# Two strand edges: a minibinder for a Eubacteriales outer membrane protein

The starting design was a 63-residue minibinder that lay along two exposed strand edges of its target, a predicted outer membrane protein from Eubacteriales (possibly just one domain of it).

Target sequence: MDLPISNGYYVSETQAPYAYIRNSKDVYSFNFNVLPETQAKASFSHTFVNDRTTAKIHIYKVDKESGKAVAQGDASLEGAVYGLYARNDIVHPDGATGVVFKAGDLVATLTTDKNGETEVNNLYLGNYYVKEITPSEGYLLDEEEHDVVCDYEGDLVAEVSRSTTSAEQVIKQPFQLIKVLE

Starting design: QVNSDDTAHTEITVKREYNPDEGKFYLDLGGVEIVFDAKDLDALRVLPSTEPNGSRFELRRID

Computed backbone of the complex, before any changes:
């Protein structure tokens, strides 16, 4: 009387929870053909585990006049300090923890390298903005808030990558300009 | 991660109960009960649990 009993079955995940990575390696196999005397009911249990999707933000500092990552004269693109801030409340995707960063919170501080670049990873998904806190030598402060939206790209994307560019105005030497103003 | 788990855990319980009066099987997969004729075990899709995470799973027969 074991008509429905088959050679076996497997369960696999076809969609991760929102903001998590699909676990396509975990396939749970079982069968109902244990013993005839146990046929009335059978129960099996398995736990699927998904890692949280993360975001990465890369910042490019460039010279506003050229549009290139090459500083003018004795100025430098290195050593500029950026703050990464939450634009909106950033909420944990588990549905239980709640807000991990409130709107306006400083999430990270980033300093540009010799090429005018810096990067942060292992971020929650959410809406951010980047703002320069300290300009590099020879450049004026960029007062713009650069929005960066790190939204879920589906459960096959483990890391959502974004970038933004801060185009910076070089400080002009005062003695070169004095004669023109007269 | 200061106050948060980096992983989601979804427990799937598969329960088989045969009803001889109806000629049907009842499966409970992750809290979702599926009722089908005994002949239809070869390929199933199981709707995911909506709480807390909204995962989706597929149940298939091994040939």
């Amino acid at each position: 009387m074991d008509l429905p009993i088959s050679n076996g079955y497997y369960v696999s995940e076809t969609q991760a929870p929102y903001a998590y990575i699909r676990n396509s390696k975990d396939v749970y196999s079982f069968n109902f053909n244990v013993l005839p005397e146990t046929q009335a009911k059978a129960s099996f249990s398995h736990t699927f585990v998904n890692d949280r999707t993360t975001a990465k933000i890369h910042i490019y500092k460039v010279d506003k006049e050229s549009g290139k990552a090459v500083a003018q004269g004795d100025a430098s693109l290195e050593g500029a300090v950026y703050g990464l801030y939450a634009r909106n409340d950033i909420v944990h995707p588990d549905g239980a923890t709640g807000v991990v960063f409130k709107a306006g919170d400083l999430v990270a501080t980033l300093t540009t390298d010799k090429n005018g670049e810096t990067e942060v990873n292992n971020l929650y998904l959410g809406n951010y903005y980047v703002k320069e806190i300290t300009p590099s030598e020879g450049y004026l402060l960029d007062e713009e808030e650069h929005d960066v939206v790190c939204d879920y790209e589906g459960d096959l994307v483990a890391e959502v990558s974004r970038s933004t560019t801060s185009a910076e105005q070089v400080i002009k030497q005062p003695f070169q300009l004095i004669k023109v103003l007269e | 991660q200061v106050n948060s788990d980096d992983t989601a855990h979804t427990e799937i319980t598969v329960k088989r109960e045969y009803n001889p009066d109806e000629g049907k099987f009842y499966l409970d997969l992750g809290g979702v009960e599926i009722v089908f004729d005994a002949k239809d075990l070869d390929a199933l899709r199981v709707l995911p649990s909506t709480e807390p995470n909204g995962s989706r799973f597929e149940l298939r027969r091994i040939d």

The binder's second strand paired through backbone hydrogen bonds with the target's stretch from Ala42 to Asn50. Its sixth strand and tail did the same along the target's Gly8 to Gln15. Between those edges, binder side chains met a greasy patch that included the target's Val11, Phe30, Phe32 and Phe48.

All structures and outcomes here were computed, so every ranking is a prediction of binding and not a measurement. At each step, a script made several swaps in the parent sequence, the best design up to that point.

## The paired strands and their side chains

The first step combined E11Q, I12L, L59R and R60K, and it ranked worse. The variant could not be placed reliably on the target. In the parent sequence, the binder's Ile12 had rested against the target's Phe48, and Leu59 against the target's Phe30. Putting a charged arginine in that oily spot may have been costly, though the swaps cannot be separated.

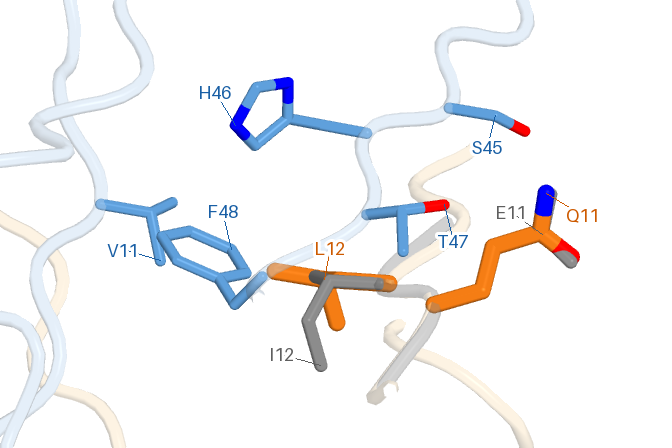
I12L and E11Q near the target's Ser45, His46 and Phe48, with old side chains in gray, new ones in orange and target residues in blue. These views use one predicted model apiece and draw its polar contacts as dashes; only those that persist from model to model count as bonds in the text.

F25M, S55I, F57L and D63M left the ranking about level. The binder's Met25 reached the target's Phe32, and Ile55 settled against the target's Glu13, Pro17 and Phe48, where serine had made only glancing contacts. Leu57 still touched the target's Val11 and Phe48, suggesting that an aromatic ring was not essential there. The swaps were not kept.

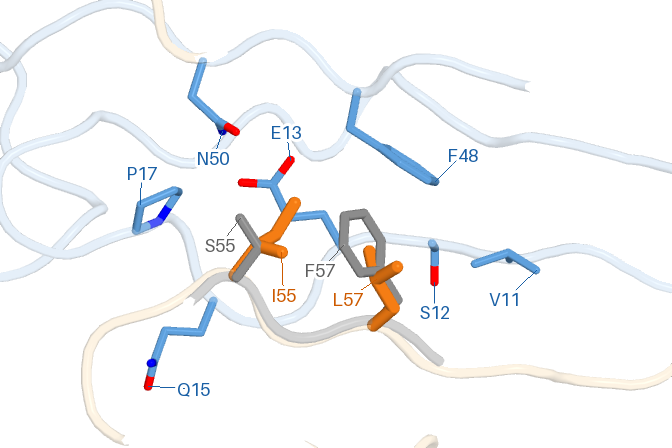
F57L and S55I beside the target's Val11, Glu13, Pro17 and Phe48.

With D6I, F25I, L41Y and R56H, the design ranked far worse and had no dependable binding position. The binder's Asp6 had formed a salt bridge with the target's Arg52, which isoleucine cannot do, while Arg56 had paired with the target's Thr14 and Gln15. Which change mattered most was unclear.

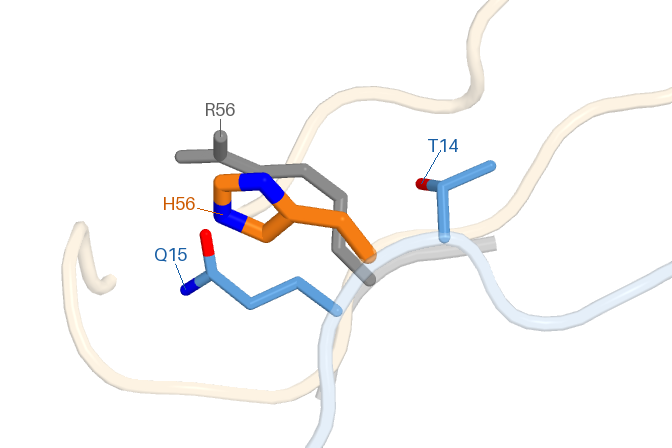
R56H next to the target's Thr14 and Gln15.

Q1R, I12G, L27F and R56M also ranked worse. The binder's Met56 preserved the backbone bonds to the target's Thr14 and Gln15. Gly12 likewise stayed paired with the target's His46, but it had no side chain to cover Phe48. Losing that cover, along with some strand rigidity, was a plausible cost.

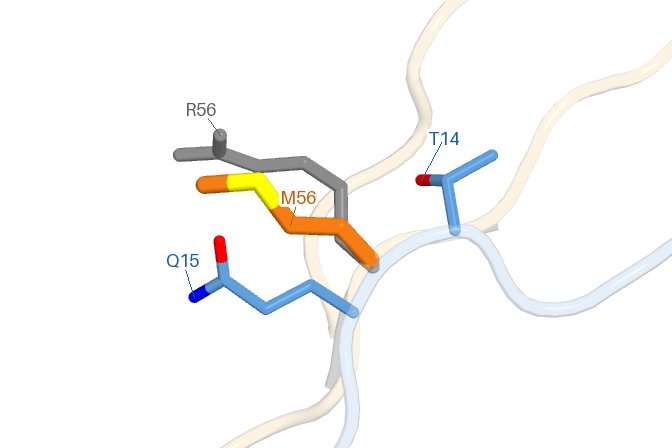
R56M alongside the target's Thr14 and Gln15.

A step carrying D5G, R16N, F25W and R45K ranked about the same. The binder's Asn16 held its backbone bond to the target's Ala42 but gave up arginine's contacts with Ile5, Phe32 and Gln39. Gly5 gained a backbone bond to the target's His92, and Trp25 and Lys45 made no lasting contact. Either Arg16's side chain had contributed little or its loss was offset. The parent sequence stayed.

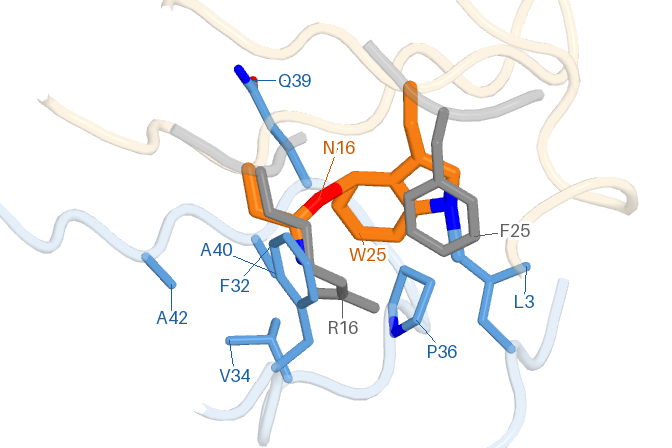
R16N and F25W near the target's Phe32, Gln39 and Ala42.

## The sixth strand and the tail

The ranking hardly moved after Q1I, E58R and L59I, which were set aside. The binder's Ile59 added the target's Tyr9 and Val11 to leucine's contact with Phe30. Arg58, like the glutamate before it, paired with the target's Ser12 and leaned on Thr14, so the sign of that charge seemed to matter little.

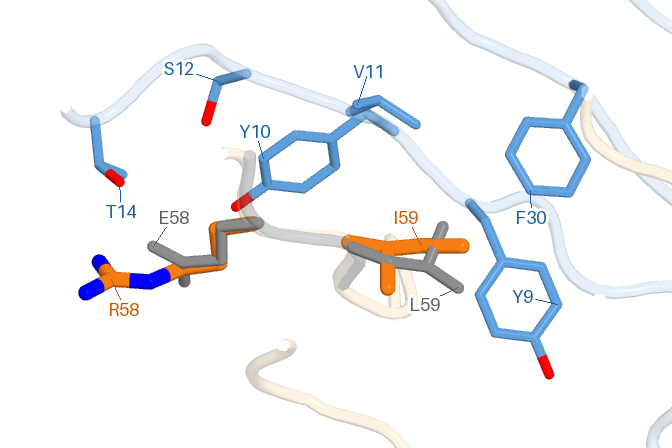
L59I and E58R against the target's Tyr9, Val11, Thr14 and Phe30.

P52I, L59I and R61V gave another tie, leaving the parent sequence in place. This time the binder's Ile59 touched the target's Tyr9 and Val11 but not Phe30. Val61 lay against the target's Tyr9 as arginine had, and position 52 remained away from the interface.

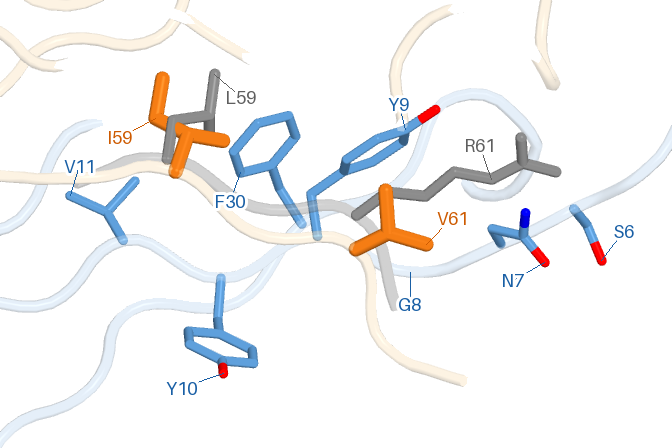
R61V and L59I around the target's Tyr9, Val11 and Phe30.

The combination F25L, R56Y, F57Q and R60H ranked far worse, with no trustworthy model of the complex. It altered both the binder's Arg60, which had lain on the target's Tyr10, and Phe57, which had covered the target's Val11 and Phe48. Polar glutamine was probably a poor partner for those hydrophobic side chains, although it was not tested alone.

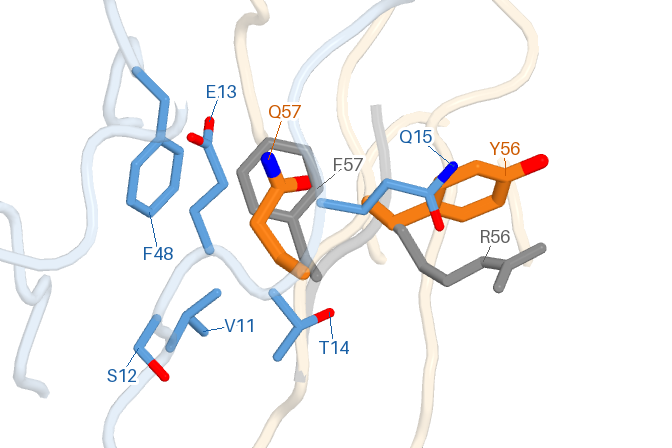
F57Q and R56Y by the target's Val11, Thr14, Gln15 and Phe48.

A38G, R45E and D63F made no real difference to the ranking and were dropped. The binder's positions 38 and 45 had no stable contact with the target before or after, and Phe63 only grazed the target's Asn7, as aspartate had.

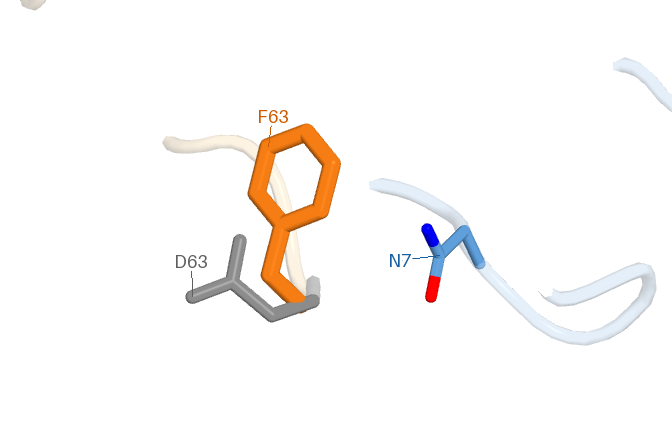
D63F near the target's Asn7.

## Around the target's Phe48 and Asp51

Q1T, T7K, H9L and F57V ranked better and became the parent sequence. The binder's Lys7 formed a salt bridge with the target's Asp51, which threonine had merely touched. Leu9 took over histidine's contacts with the target's Thr47 and Val49, and the smaller Val57 still reached Val11 and Phe48. Thr1 stayed clear of the target. The new charge pair and the greasier surface at position 9 were both reasonable sources of the gain.

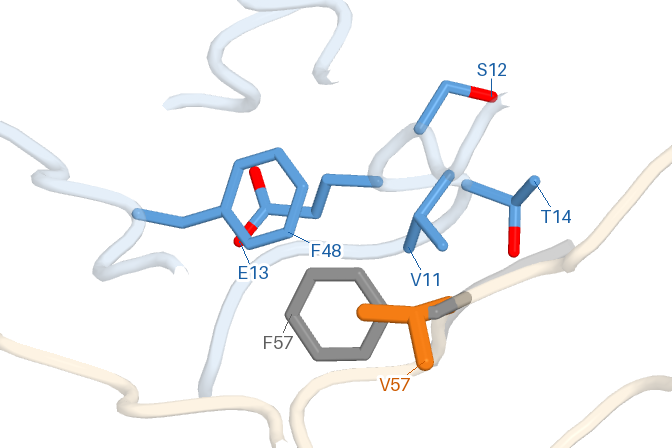
F57V near the target's Val11, Glu13 and Phe48.

Next came T10N, K15A, G54L and R61I, which ranked far worse and yielded no convincing placement. The binder's Thr10 had paired with the target's Phe48, and Gly54 had made a backbone bond to the target's Gln15. Asparagine favors strands less than threonine does, and leucine cannot adopt all of glycine's backbone shapes, so either might have disturbed the pairing.

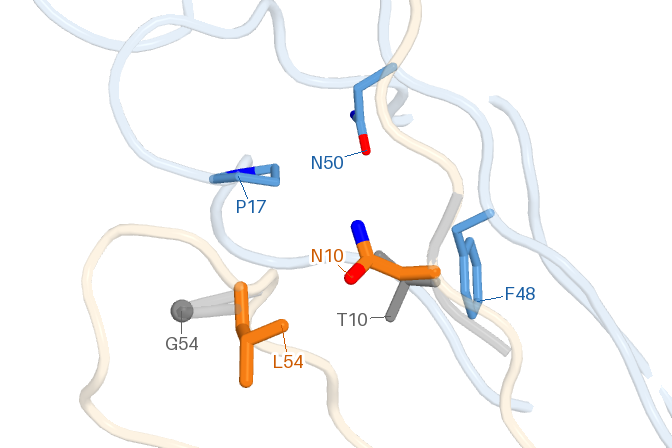
T10N and G54L near the target's Pro17, Phe48 and Asn50.

## The aromatic patch and the flanking loops

R16L, E58I and R61K together ranked better, and all were carried forward. The binder's Arg16 had touched the target's Phe32, whereas Leu16 nestled among Tyr9, Phe30, Phe32 and Phe44 while keeping the backbone bond to Ala42. Ile58 and Lys61 repeated their predecessors' contacts, and the binder's Tyr18 newly engaged the target's Pro36. A hydrophobic side chain filling an aromatic pocket was the likeliest explanation, though no variant isolated it.

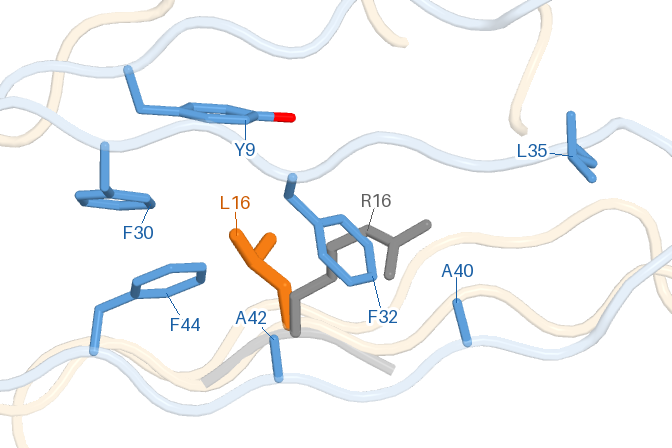
R16L among the target's Tyr9, Phe30, Phe32 and Phe44.

After A8I, P20K, L41V and R56V, the design ranked far worse. The binder shifted on the target. Its Lys20 bonded to the target's backbone between Pro36 and Ala40, where proline had rested on the loop. At the other end, Ile8 lacked alanine's backbone bond to the target's Asn50, and the Lys7 salt bridge vanished. Val56 stayed paired, and Val41 lost touch with the target. The new bonds apparently did not repay the disrupted strand.

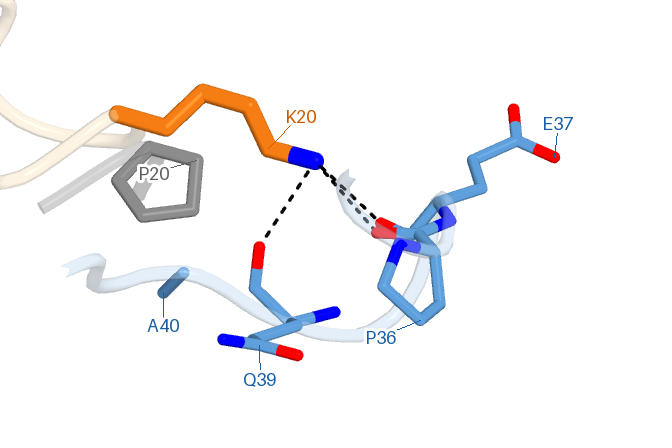
P20K by the target's Pro36, Glu37, Gln39 and Ala40, with the old binder laid onto the new pose.

D6G, A8I, R56I and V57Y ranked better, giving a new parent sequence. Here the binder's Ile8 kept the bond to the target's Asn50 and touched Pro17 as well as Tyr20, so isoleucine itself could fit. Tyr57 covered the target's Val11 and Phe48 and added a hydrogen bond to Glu13, suiting a site that is part greasy and part polar. Gly6 traded the bonds to the target's Arg52 for a backbone bond to Tyr20, and Ile56 retained arginine's contacts. The credit could not be divided among them.

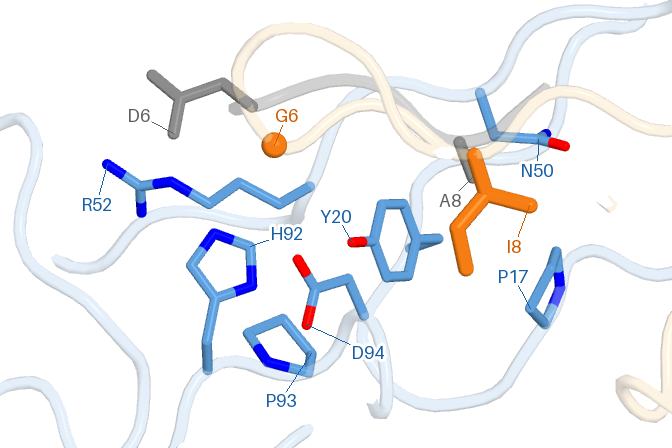
A8I and D6G near the target's Pro17, Tyr20, Asn50 and Arg52.

## Along the second strand and its neighbors

N3S, E11D and V14L ranked worse. The binder's Leu14 touched the target's Val11 in place of Phe30, and Ser3 lost asparagine's contact with the target's Asp94. Asp11 gained a hydrogen bond to the target's Thr47, but both aspartate and leucine favor strands less than the residues they replaced, which may have outweighed it.

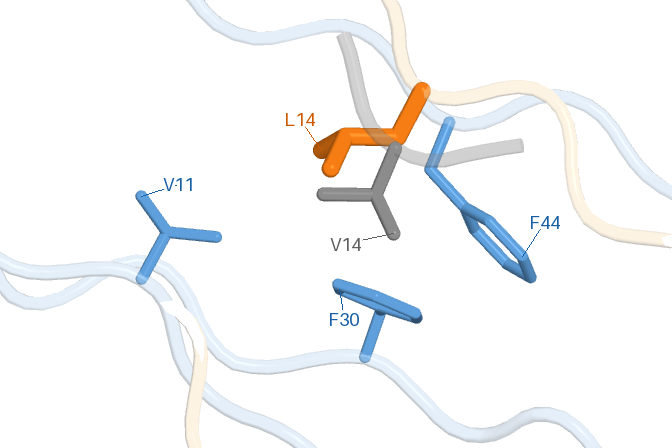
V14L among the target's Val11, Phe30 and Phe44.

The set K7E, I8V, E11D and E17Q ranked far worse, and the prediction settled on no reliable arrangement. The binder's Lys7 had been paired with the target's Asp51, so glutamate there would be expected to turn attraction into repulsion. The step also trimmed Ile8 and removed the charge from Glu17, which had lain against the target's Lys41.

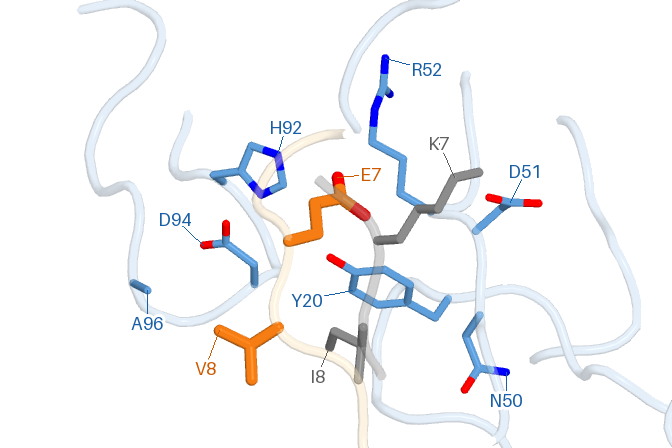
I8V and K7E near the target's Tyr20, Asn50 and Asp51, with the variant laid onto the earlier design's pose.

L9M, E11R, F25W and F36W ranked far worse too. The binder's Met9 and Arg11 both contacted the target's Thr47, and Trp36 reached the target's Met1. Trp25 left phenylalanine's contacts with the target's Ile5 and Val34 for others around Leu35 and Ala40 to Ala42, while Leu16 and Tyr18 lost some of their hydrophobic partners. Crowding was possible, but F25W had appeared earlier without a penalty, and the contacts did not clearly explain so large a drop.

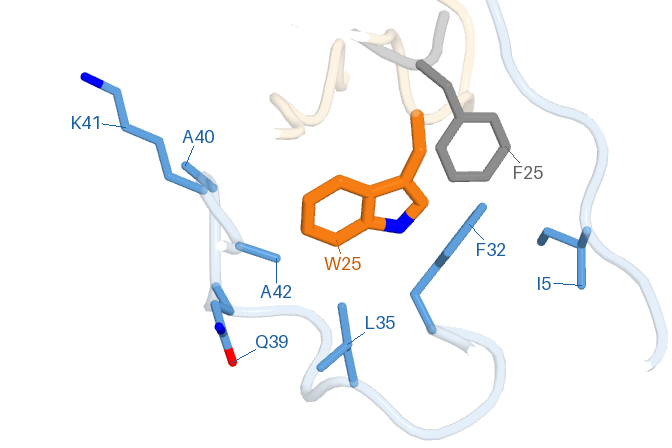
F25W near the target's Ile5, Phe32, Leu35 and Ala40.

## What this target wants

The best design was the one completed by D6G, A8I, R56I and V57Y, which also carried Q1T, T7K, H9L, R16L, E58I and R61K. It ranked far better than the start, with a confidently predicted interface.

Final design: TVNSDGKILTEITVKLEYNPDEGKFYLDLGGVEIVFDAKDLDALRVLPSTEPNGSIYILRKID

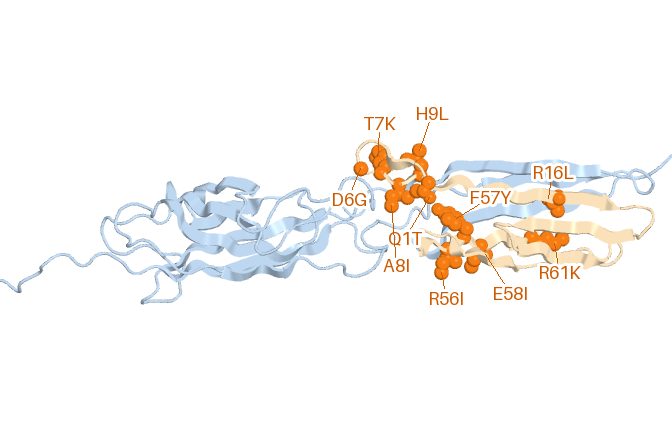
The whole final complex, with the target in pale blue, the binder in pale orange and side chains that differ from the start as orange spheres.

The predictions favored a binder that paired with both target edges, using its positions 8 to 18 on one side and 54 to 62 on the other. Between them, they favored hydrophobic side chains: Ile12 on the target's Phe48, Val14 on Phe30, Leu16 in the aromatic pocket, and leucine or isoleucine at 59. Position 57 accepted several hydrophobic residues, with tyrosine also able to bond to the target's Glu13.

Toward the ends of the second strand, the favored design placed Lys7 opposite the target's Asp51, Ile8 against Pro17 and Tyr20, and Tyr18 and Pro20 on the loop from Pro36 to Gln39. Binder positions 58 and 61 tolerated both charged and hydrophobic side chains.

Because swaps came in groups, the warnings remain inferences. The predictions argued against charged or strongly polar residues at binder positions 57 and 59, an acid at 7, removing the side chain at 12, and strand-weakening swaps along the paired edges. Extra contacts were no advantage in the models when they came with the loss of established pairing or hydrophobic cover.